# A minibinder against a Hyphomicrobiales cAMP-binding domain

Target sequence: MNNRTPPNVDLSQVRNRVILELRPAAQEFLLSRSLTRKTFVGEVIYEDRAQFTHAVFPHEGVISLMAEMEDGRTIEKTSLGFEGFLGLALIMGGGVAISRSVVQVPGYTSWISVADLDEALAEFVCVREAMLRYAQALIVQTMESVACNGLHSAEQRISRWLLHARDRVMSDQFTMKQQTLSETLGVRRATVSAVCAQLQKDGILEYSRGELKIIDRPRLEQRSCQCYARVTNASLLSSNRQRPASA

Starting binder sequence: DDDDDDFFSPEEMLELFARLFDRAMRRGNRRELGRLVEAALDFAAAAFRGDRREARRIFRRLRRYLRR

A model of the two together, with the target as the first chain:
């Protein structure tokens, strides 16, 4: 047993779904070995091809997996929050990040060392199972994002992204700079500004000084595309809902 | 038929990934699962860049792989 001080984890703040799906003993094992860290907008958690030292489990916030273009511009391939984690390569035969990970909406995370994760994987079958369920969900969400980008307007894509961000911070209000949306979605800054202004004019959201508040979530859902509904109904954020729907 | 895809639909790509993922899970092949996740992210990057040739190449590779 390593000689570690116990992490100071407030269980009321453990919101990561992969961790919460685990059996109590596995959950306790991971949490007792984890360190909680706050995130900040623009923070790079792992560079592309960096060696993983920890698996990172968000509780709040949005982390984007980015692609970099030759001209230095970036675009989001997909994003994750409390429903997932960074470190899938660790359970799939690799050890390096396959995308640059950037914090887009701040929150906090649990960090589990590779050594502690390997011990958990050896001790608890449910840990690997939960992490692999997320791998499937990540593929689904990534493909839905590709579909959305190819078929839908900037308004629909922005609306969808904001709904996913809201789900991941569990709050109708969060920090969101228009530049972040522009870079994340590959949409011109002027287009992001125009879409946000129109949604605000329609009473769907308020936006001021980098703070976004969703006023009318049902109408924001109507402004998004069916991709949002398909993801929430079929797989990604509900992949661990194999139990009856009332649960 | 290979060169006549006006573009495989996002649904076709999703179905292809889902089937390959399920097969890799049944086989217990963790390295294959990792390649599928990487391919999904590479496909997304190519699609968002508008690199249709790379996106099509990834799709055809995965489709051929499924038929094995």
């Amino acid at each position: 047993m390593n000689n570690r001080t116990p992490p100071n984890v407030d269980l009321s703040q453990v919101r990561n779904r992969v961790i919460l799906e685990l059996r109590p003993a596995a959950q306790e094992f991971l949490l007792s070995r984890s360190l909680t860290r706050k995130t900040f907008v623009g923070e790079v958690i792992y560079e592309d091809r960096a060696q993983f030292t920890h698996a990172v489990f968000p509780h709040e916030g949005v982390i984007s997996l980015m692609a970099e273009m030759e001209d230095g511009r970036t675009i989001e391939k997909t994003s994750l929050g409390f429903e997932g984690f960074l470190g899938l390569a660790l359970i799939m035969g690799g050890g390096v990040a396959i995308s640059r990970s950037v914090v887009q909406v701040p929150g906090y995370t649990s960090w589990i060392s590779v050594a502690d994760l390997d011990e958990a994987l050896a001790e608890f079958v449910c840990v690997r199972e939960a992490m692999l369920r997320y791998a499937q969900a990540l593929i689904v969400q990534t493909m839905e994002s590709v579909a959305c980008n190819g078929l839908h307007s900037a308004e629909q894509r922005i609306s969808r992204w904001l709904l996913h961000a809201r789900d991941r911070v569990m709050s109708d209000q969060f920090t969101m700079k228009q530049q972040t949306l522009s870079e994340t979605l590959g949409v011109r800054r002027a287009t992001v500004s125009a879409v946000c202004a129109q949604l605000q004019k329609d009473g769907i959201l308020e936006y001021s000084r980098g703070e976004l508040k969703i006023i009318d979530r049902p109408r924001l859902e109507q402004r998004s595309c069916q991709c949002y509904a398909r993801v929430t109904n079929a797989s990604l954020l509900s992949s661990n809902r194999q139990r009856p729907a009332s649960a | 038929d290979d060169d006549d895809d006006d573009f495989f639909s996002p649904e076709e790509m999703l179905e292809l990934f889902a089937r390959l993922f399920d097969r890799a899970m049944r086989r217990g092949n963790r390295r294959e699962l990792g390649r599928l996740v990487e391919a999904a992210l590479d496909f997304a990057a190519a699609a968002f860049r508008g690199d249709r040739r790379e996106a099509r190449r990834i799709f055809r590779r995965l489709r051929r792989y499924l038929r094995r």

## The site

The target was a cAMP-binding domain from Hyphomicrobiales, of the kind found in CRP or in the regulatory subunits of cAMP-dependent protein kinases. All structures and binding outcomes described here came from computation, and none from experiment.

The site combined a largely nonpolar helical face, running from the target's Arg128 to Asn149, with strands bearing Leu65, Met69 and Lys77 and loops bearing Met92 and Ile98. Helix 1 of the 68-residue binder lay along the helical face, while helix 2 reached across the loops and strands. Each design made one change to the template, meaning the best design up to that point.

## The helical face and the neighboring strands

In the Phe17 to Leu design, the predicted interaction with the target was strengthened. Both side chains rested against the target's Ile139 and Met143, and the binder's Pro10 gained a contact with the target's Val146. With the partners of position 17 unchanged, the smaller leucine may simply have let helix 1 settle more comfortably. This design became the template.

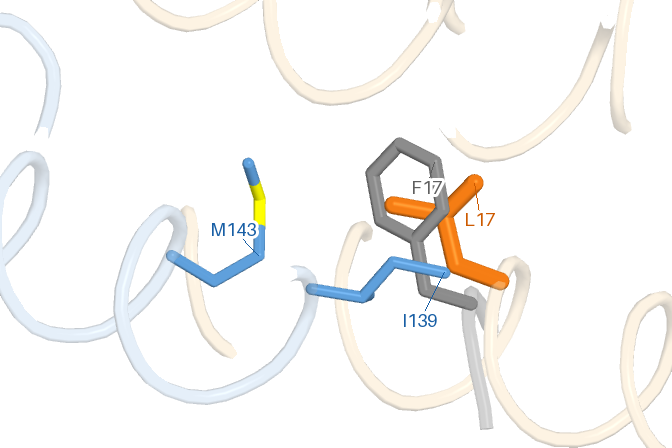
Phe17 to Leu beside the target's Ile139 and Met143, with the old side chain in gray, the new one in orange and target residues in blue. These views use one predicted model apiece and draw its polar contacts as dashes; the text follows the consensus of the predictions, so the two can differ.

Predicted binding after Phe21 to Thr was reduced. The phenylalanine had spanned the target's Ala135, Gln136 and Ile139, whereas threonine kept only Gln136. The short, polar side chain probably left too much of that patch uncovered, despite a new contact between the binder's Phe48 and the target's Glu76. Phe21 stayed.

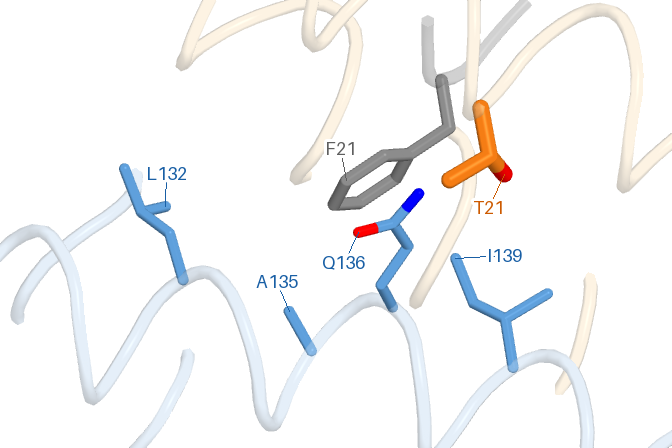
Phe21 to Thr, shown with the target's Leu132, Ala135, Gln136 and Ile139.

The Leu41 to Asp design was predicted to bind much worse and was dropped. Leucine had nestled against the target's Leu65 and Ile98, but with aspartate the binder could not be placed reliably. A likely cause was the cost of stripping water from a charged group in a nonpolar setting.

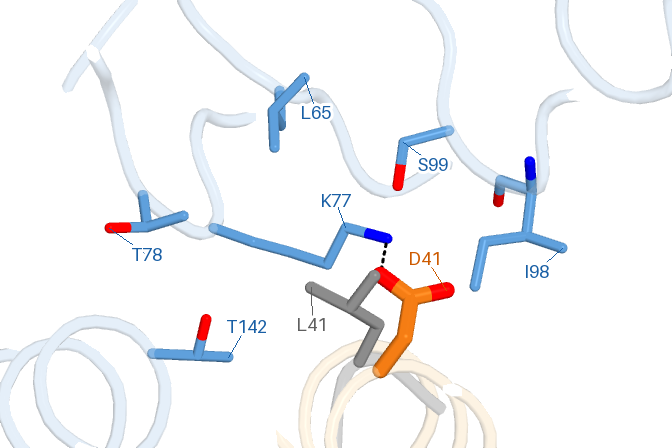
Leu41 to Asp, with the target's Leu65, Lys77, Thr78 and Ile98 around it.

Against the target, the Phe21 to Ala design was predicted to perform far below the template, so Phe21 again stayed. Alanine only grazed the target's Gln136 and Ile139 and lost Ala135, while the binder's Leu41 lost the target's Leu65. Taken with the milder loss from threonine, this suggested that the less side chain position 21 offered, the poorer the fit became.

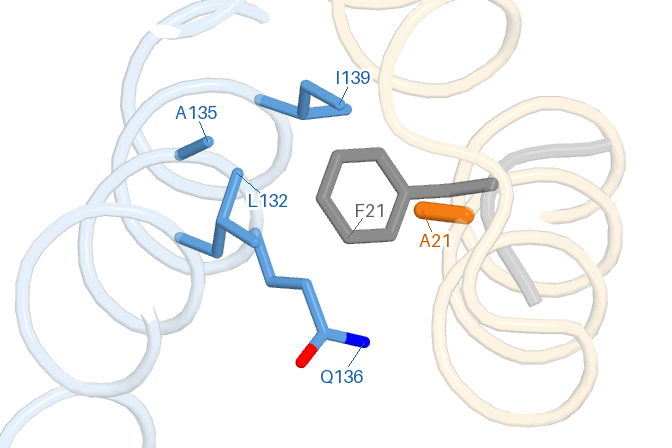
Phe21 to Ala, next to the target's Ala135, Gln136 and Ile139.

## The middle and far end of helix 2

Modelling placed Phe48 to Trp below the template. Phenylalanine had contacted the target's Ile75, Lys77, Val146 and Asn149. Tryptophan kept Ile75 and Asn149, added Ser145 and made a hydrogen bond to the backbone of Glu76, but gave up Lys77 and Val146. The new bond apparently did not repay the packing lost by the larger ring, and Phe48 was retained.

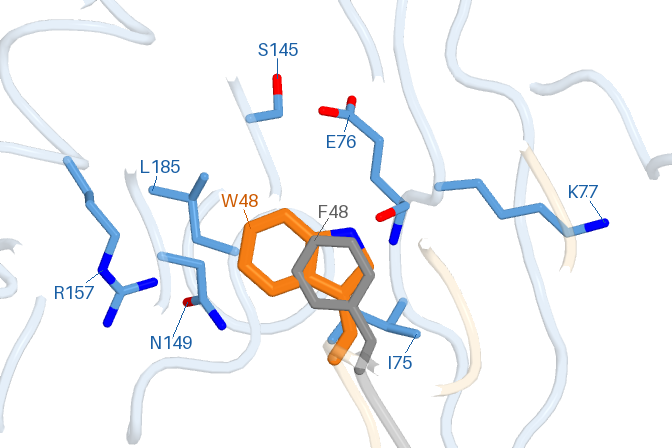
Phe48 to Trp among the target's Ile75, Glu76, Lys77, Ser145 and Asn149.

Computationally, the binder carrying Phe43 to Tyr bound comparably to the template. Either ring lay against the target's Met143, and the added hydroxyl found no partner on the target. The ring seemed to supply what this position needed, and the template kept phenylalanine.

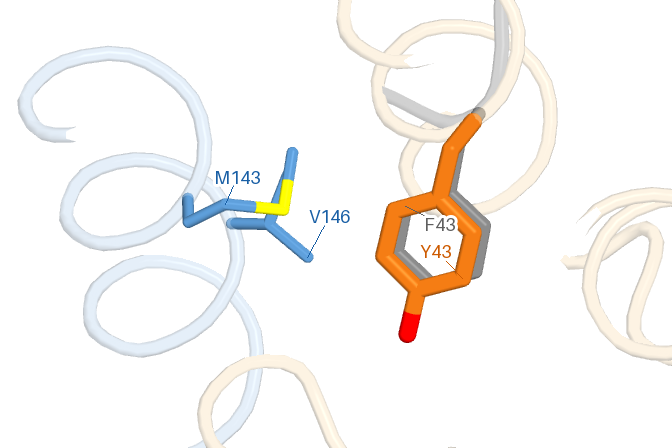
Phe43 to Tyr, alongside the target's Met143 and Val146.

In the Ala47 to Leu design, the predicted interaction was greatly weakened. Alanine had made only light contact with the target's Val146, and the leucine version yielded no dependable model of the complex. That light contact probably did not signal spare room, and a branched side chain may have held the helix off the target. Ala47 remained.

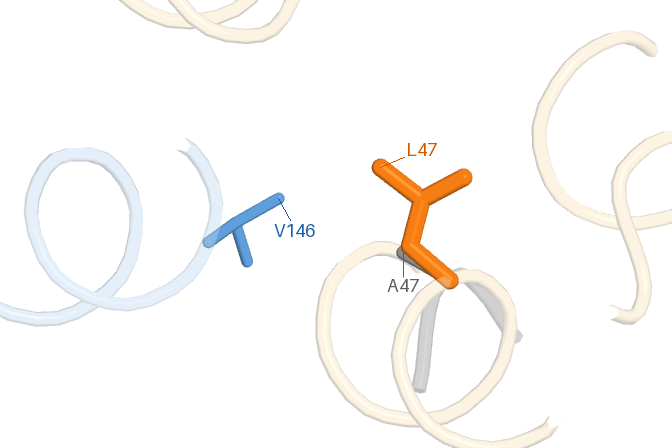
Ala47 to Leu, opposite the target's Val146.

Predicted binding after Leu41 to Glu was sharply reduced, and the change was discarded. As with aspartate, no trustworthy bound arrangement emerged to replace leucine's contacts with the target's Leu65 and Ile98. Neither acid was rescued by the target's nearby Lys77, which suggested that this spot called for a nonpolar side chain more than a complementary charge.

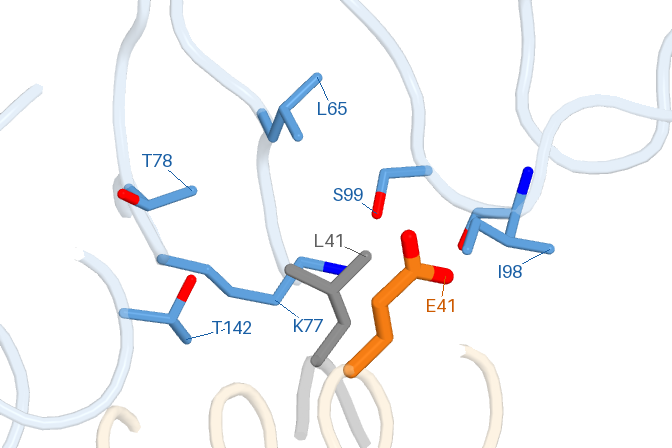
Leu41 to Glu, laid onto the template's pose, with the target's Leu65, Lys77, Thr78 and Ile98.

## Helix 2 along Met92 and Ile139

The Arg30 to Leu design was predicted to bind about as well as the template. Arginine had touched the target's Met92 and Arg128, bringing like charges close together. Leucine removed that pairing and stayed against Arg128, but traded Met92 for Leu132. Either the repulsion was mild or the effects cancelled, and Arg30 was kept.

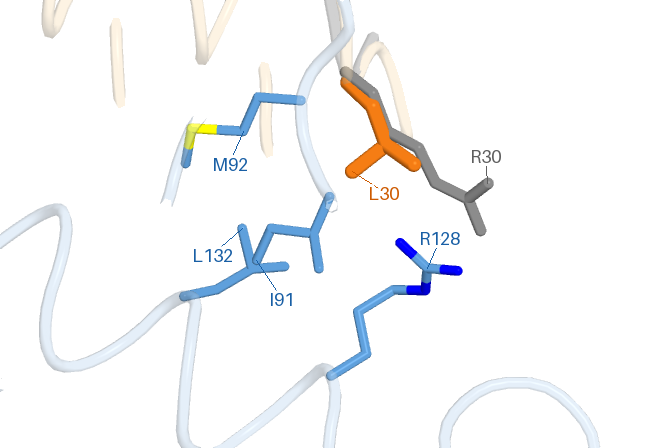
Arg30 to Leu, near the target's Met92, Arg128 and Leu132.

Against the target, the Ala40 to Thr design performed on par with the template in the predictions. Threonine extended alanine's contact with the target's Ile139 to Thr142 and Met143. Elsewhere, the binder's Phe48 gained the target's Ser145, while the binder's Val37 lost Ile139. The contacts seemed to have been redistributed without net benefit, so the change was not adopted.

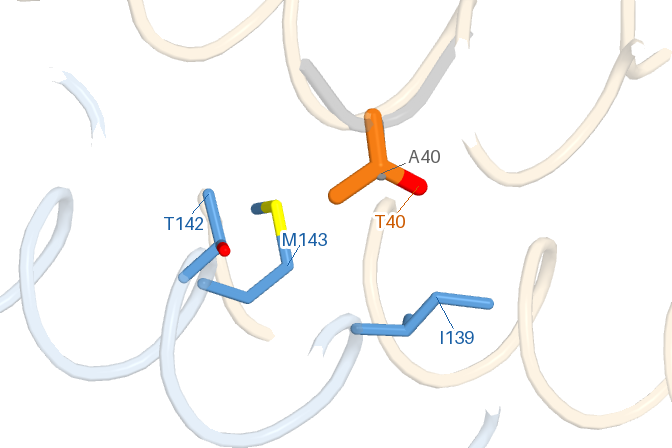
Ala40 to Thr, facing the target's Ile139, Thr142 and Met143.

Modelling put Ala40 to Ser level with the template. Serine met the target's Ile139 just as alanine had, and the binder's Phe48 again picked up the target's Ser145. Position 40 thus appeared to accept small side chains with or without a hydroxyl, and alanine stayed.

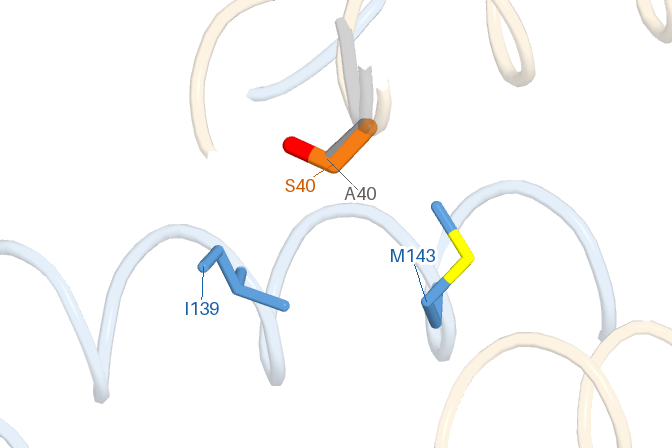
Ala40 to Ser, shown with the target's Ile139 and Met143.

Computationally, the binder carrying Leu33 to Phe bound very unfavorably compared with the template. Leucine had fitted against the target's Met92 and Leu132, whereas phenylalanine left the binder's position uncertain. Since both side chains are hydrophobic, the bulk and flat shape of the ring were the likelier problem. Leu33 was retained.

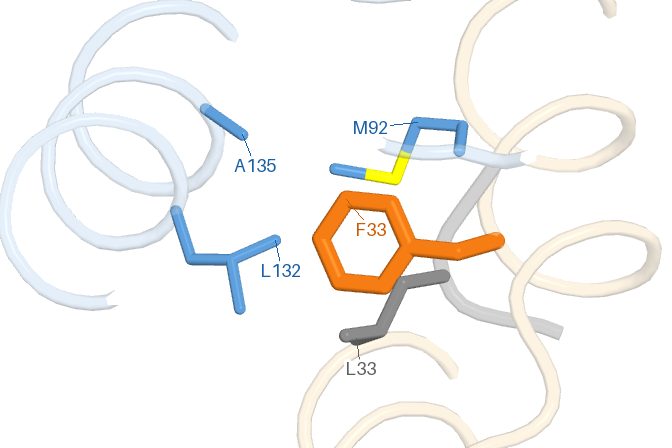
Leu33 to Phe, by the target's Met92, Leu132 and Ala135.

## Around the strands and back across the helical face

In the Arg49 to Ala design, the predicted interaction was strengthened. The binder's arginine had leaned on the target's Glu68 and Met69, without a salt bridge to the glutamate. Alanine merely brushed Met69, and the neighboring binder residue Phe48 gained the target's Ser145. Removing a long, flexible side chain may have let this end of helix 2 seat better, though the contacts alone did not establish that. This design, carrying Leu17 and Ala49, became the template.

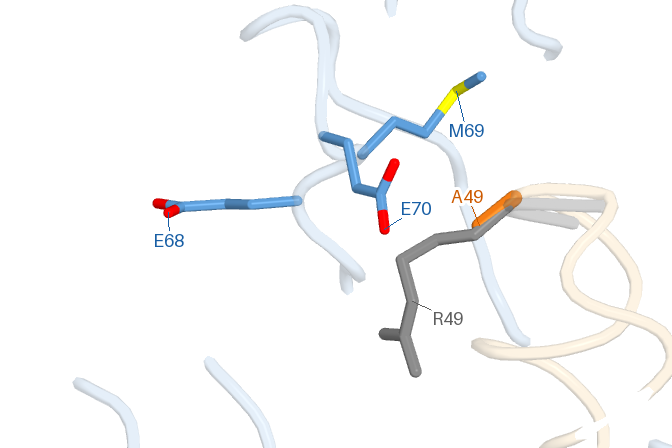
Arg49 to Ala on the binder, beside the target's Glu68, Met69 and Glu70.

Predicted binding after Ala45 to Glu was reduced. Alanine had just reached the target's Ala67 and Lys77, and glutamate pressed against both and formed a salt bridge with the lysine. However, the binder's Glu38 lost its salt bridge to the target's own Arg49. One ion pair had replaced another, perhaps with some added crowding, and Ala45 stayed.

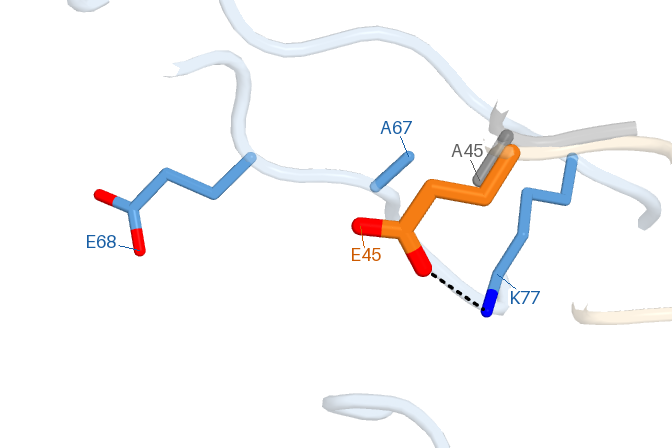
Ala45 to Glu, with the target's Ala67, Glu68 and Lys77.

The Ala18 to Leu design was predicted to bind better. Alanine had made no consistent contact with the target, while leucine reached the target's Gln136 and Val140. The longer side chain probably covered nonpolar surface that had been left open, and it displaced no other contact. Leu18 joined Leu17 and Ala49 in the template.

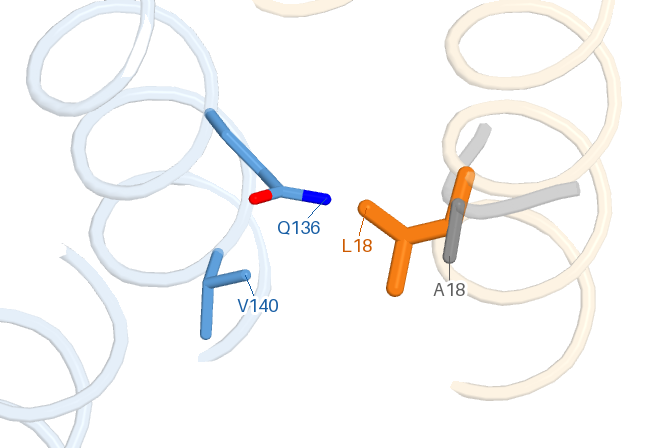
Ala18 to Leu, across from the target's Gln136 and Val140.

Against the target, the Val37 to Ala design was predicted to perform much worse than the template. Valine had bridged the target's Met92 and Ile139, but alanine only skimmed Leu88, Ala135 and Ile139. The binder's Leu33 gained the target's Leu132, and its Leu41 lost Thr78. Removing valine's methyl groups likely opened a cavity between the target's loop and helix, so Val37 was kept.

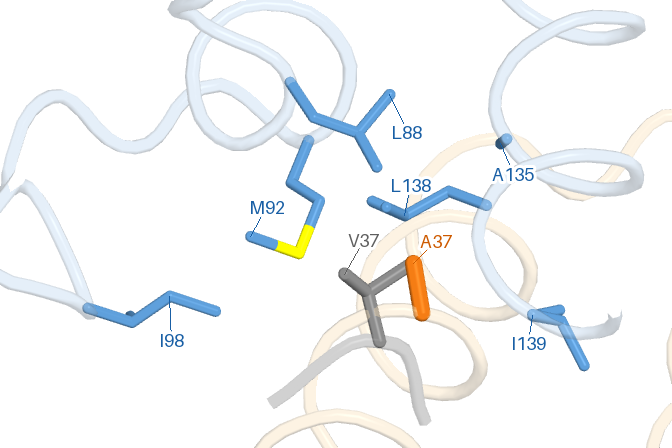
Val37 to Ala, amid the target's Leu88, Met92, Ala135 and Ile139.

Modelling placed Ala45 to Glu, now made with Leu18 present, below the template. Where alanine had rested on the target's Lys77, glutamate formed a salt bridge with it, contacted Ala67 and hydrogen-bonded to the backbone of Glu68. Meanwhile, the binder's Arg30 shifted from the target's Met92 to Arg128, Leu41 lost the target's Thr78, and Phe48 lost the target's Glu76. On both templates, glutamate's local gains came with losses elsewhere on helix 2, suggesting that it disturbed how the helix sat. Ala45 remained.

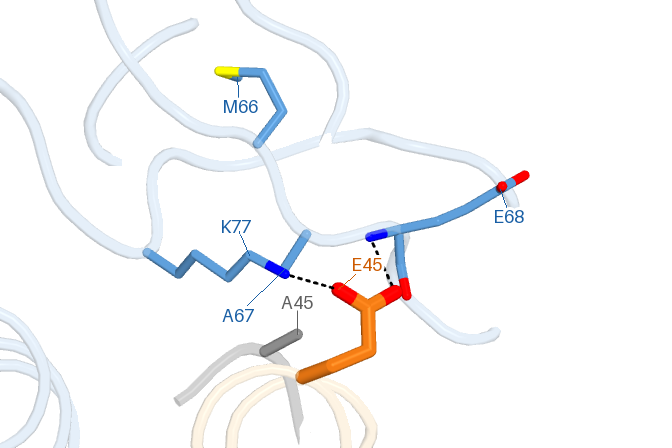
Ala45 to Glu in the Leu18 template, near the target's Ala67, Glu68 and Lys77.

Computationally, the binder carrying Arg30 to Pro bound comparably to the template. Proline kept the contact with the target's Met92 and removed the positive charge beside Arg128. It was probably tolerated because it sat near the start of helix 2, where a backbone NH is not needed for helical hydrogen bonding. As with leucine, removing the charge brought no clear gain, and Arg30 stayed.

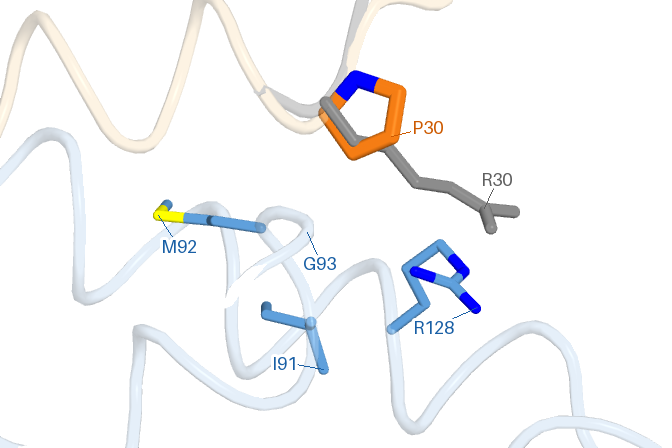
Arg30 to Pro, shown with the target's Ile91, Met92, Gly93 and Arg128.

## The assembled interface

The best design overall combined Phe17 to Leu, Ala18 to Leu and Arg49 to Ala. It was predicted to bind far better than the starting binder, and its interface was modelled with confidence.

Final binder sequence: DDDDDDFFSPEEMLELLLRLFDRAMRRGNRRELGRLVEAALDFAAAAFAGDRREARRIFRRLRRYLRR

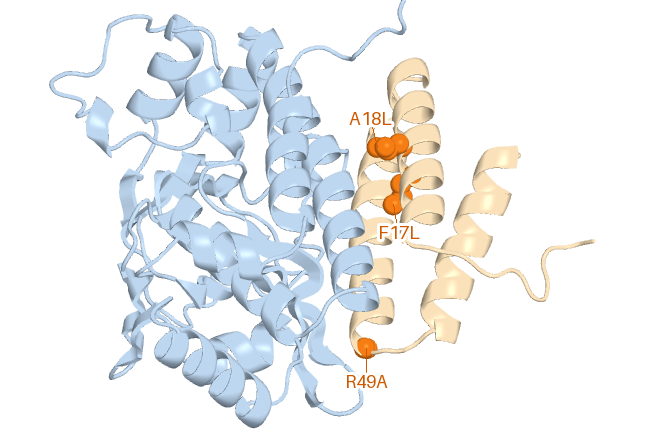
The whole final complex, with the target in pale blue, the binder in pale orange and the side chains that differ from the start as orange spheres.

## What this target wants from a binder

On helix 1, the predictions favored broad hydrophobic coverage of the target's helical face: Leu17 against Ile139 and Met143, Leu18 against Gln136 and Val140, and a large ring at 21 across Ala135, Gln136 and Ile139. The binder's Pro10, Met13, Leu14 and Met25 extended that coverage but were never varied.

On helix 2, they favored closely sized nonpolar side chains: Leu33 and Val37 by the target's Met92, Leu41 by Ile98, and Phe48 between the strands and the helical face. Alanine was preferred at binder positions 45, 47 and 49. There was more latitude at 30, which took leucine or proline, at 40, which took serine or threonine, and at 43, which took tyrosine.

The predictions argued most strongly against acids at 41, cutting 21 or 37 down to alanine, and adding bulk at 33 or 47. They also disfavored glutamate at 45 and tryptophan at 48, where new polar bonds came at the expense of existing contacts.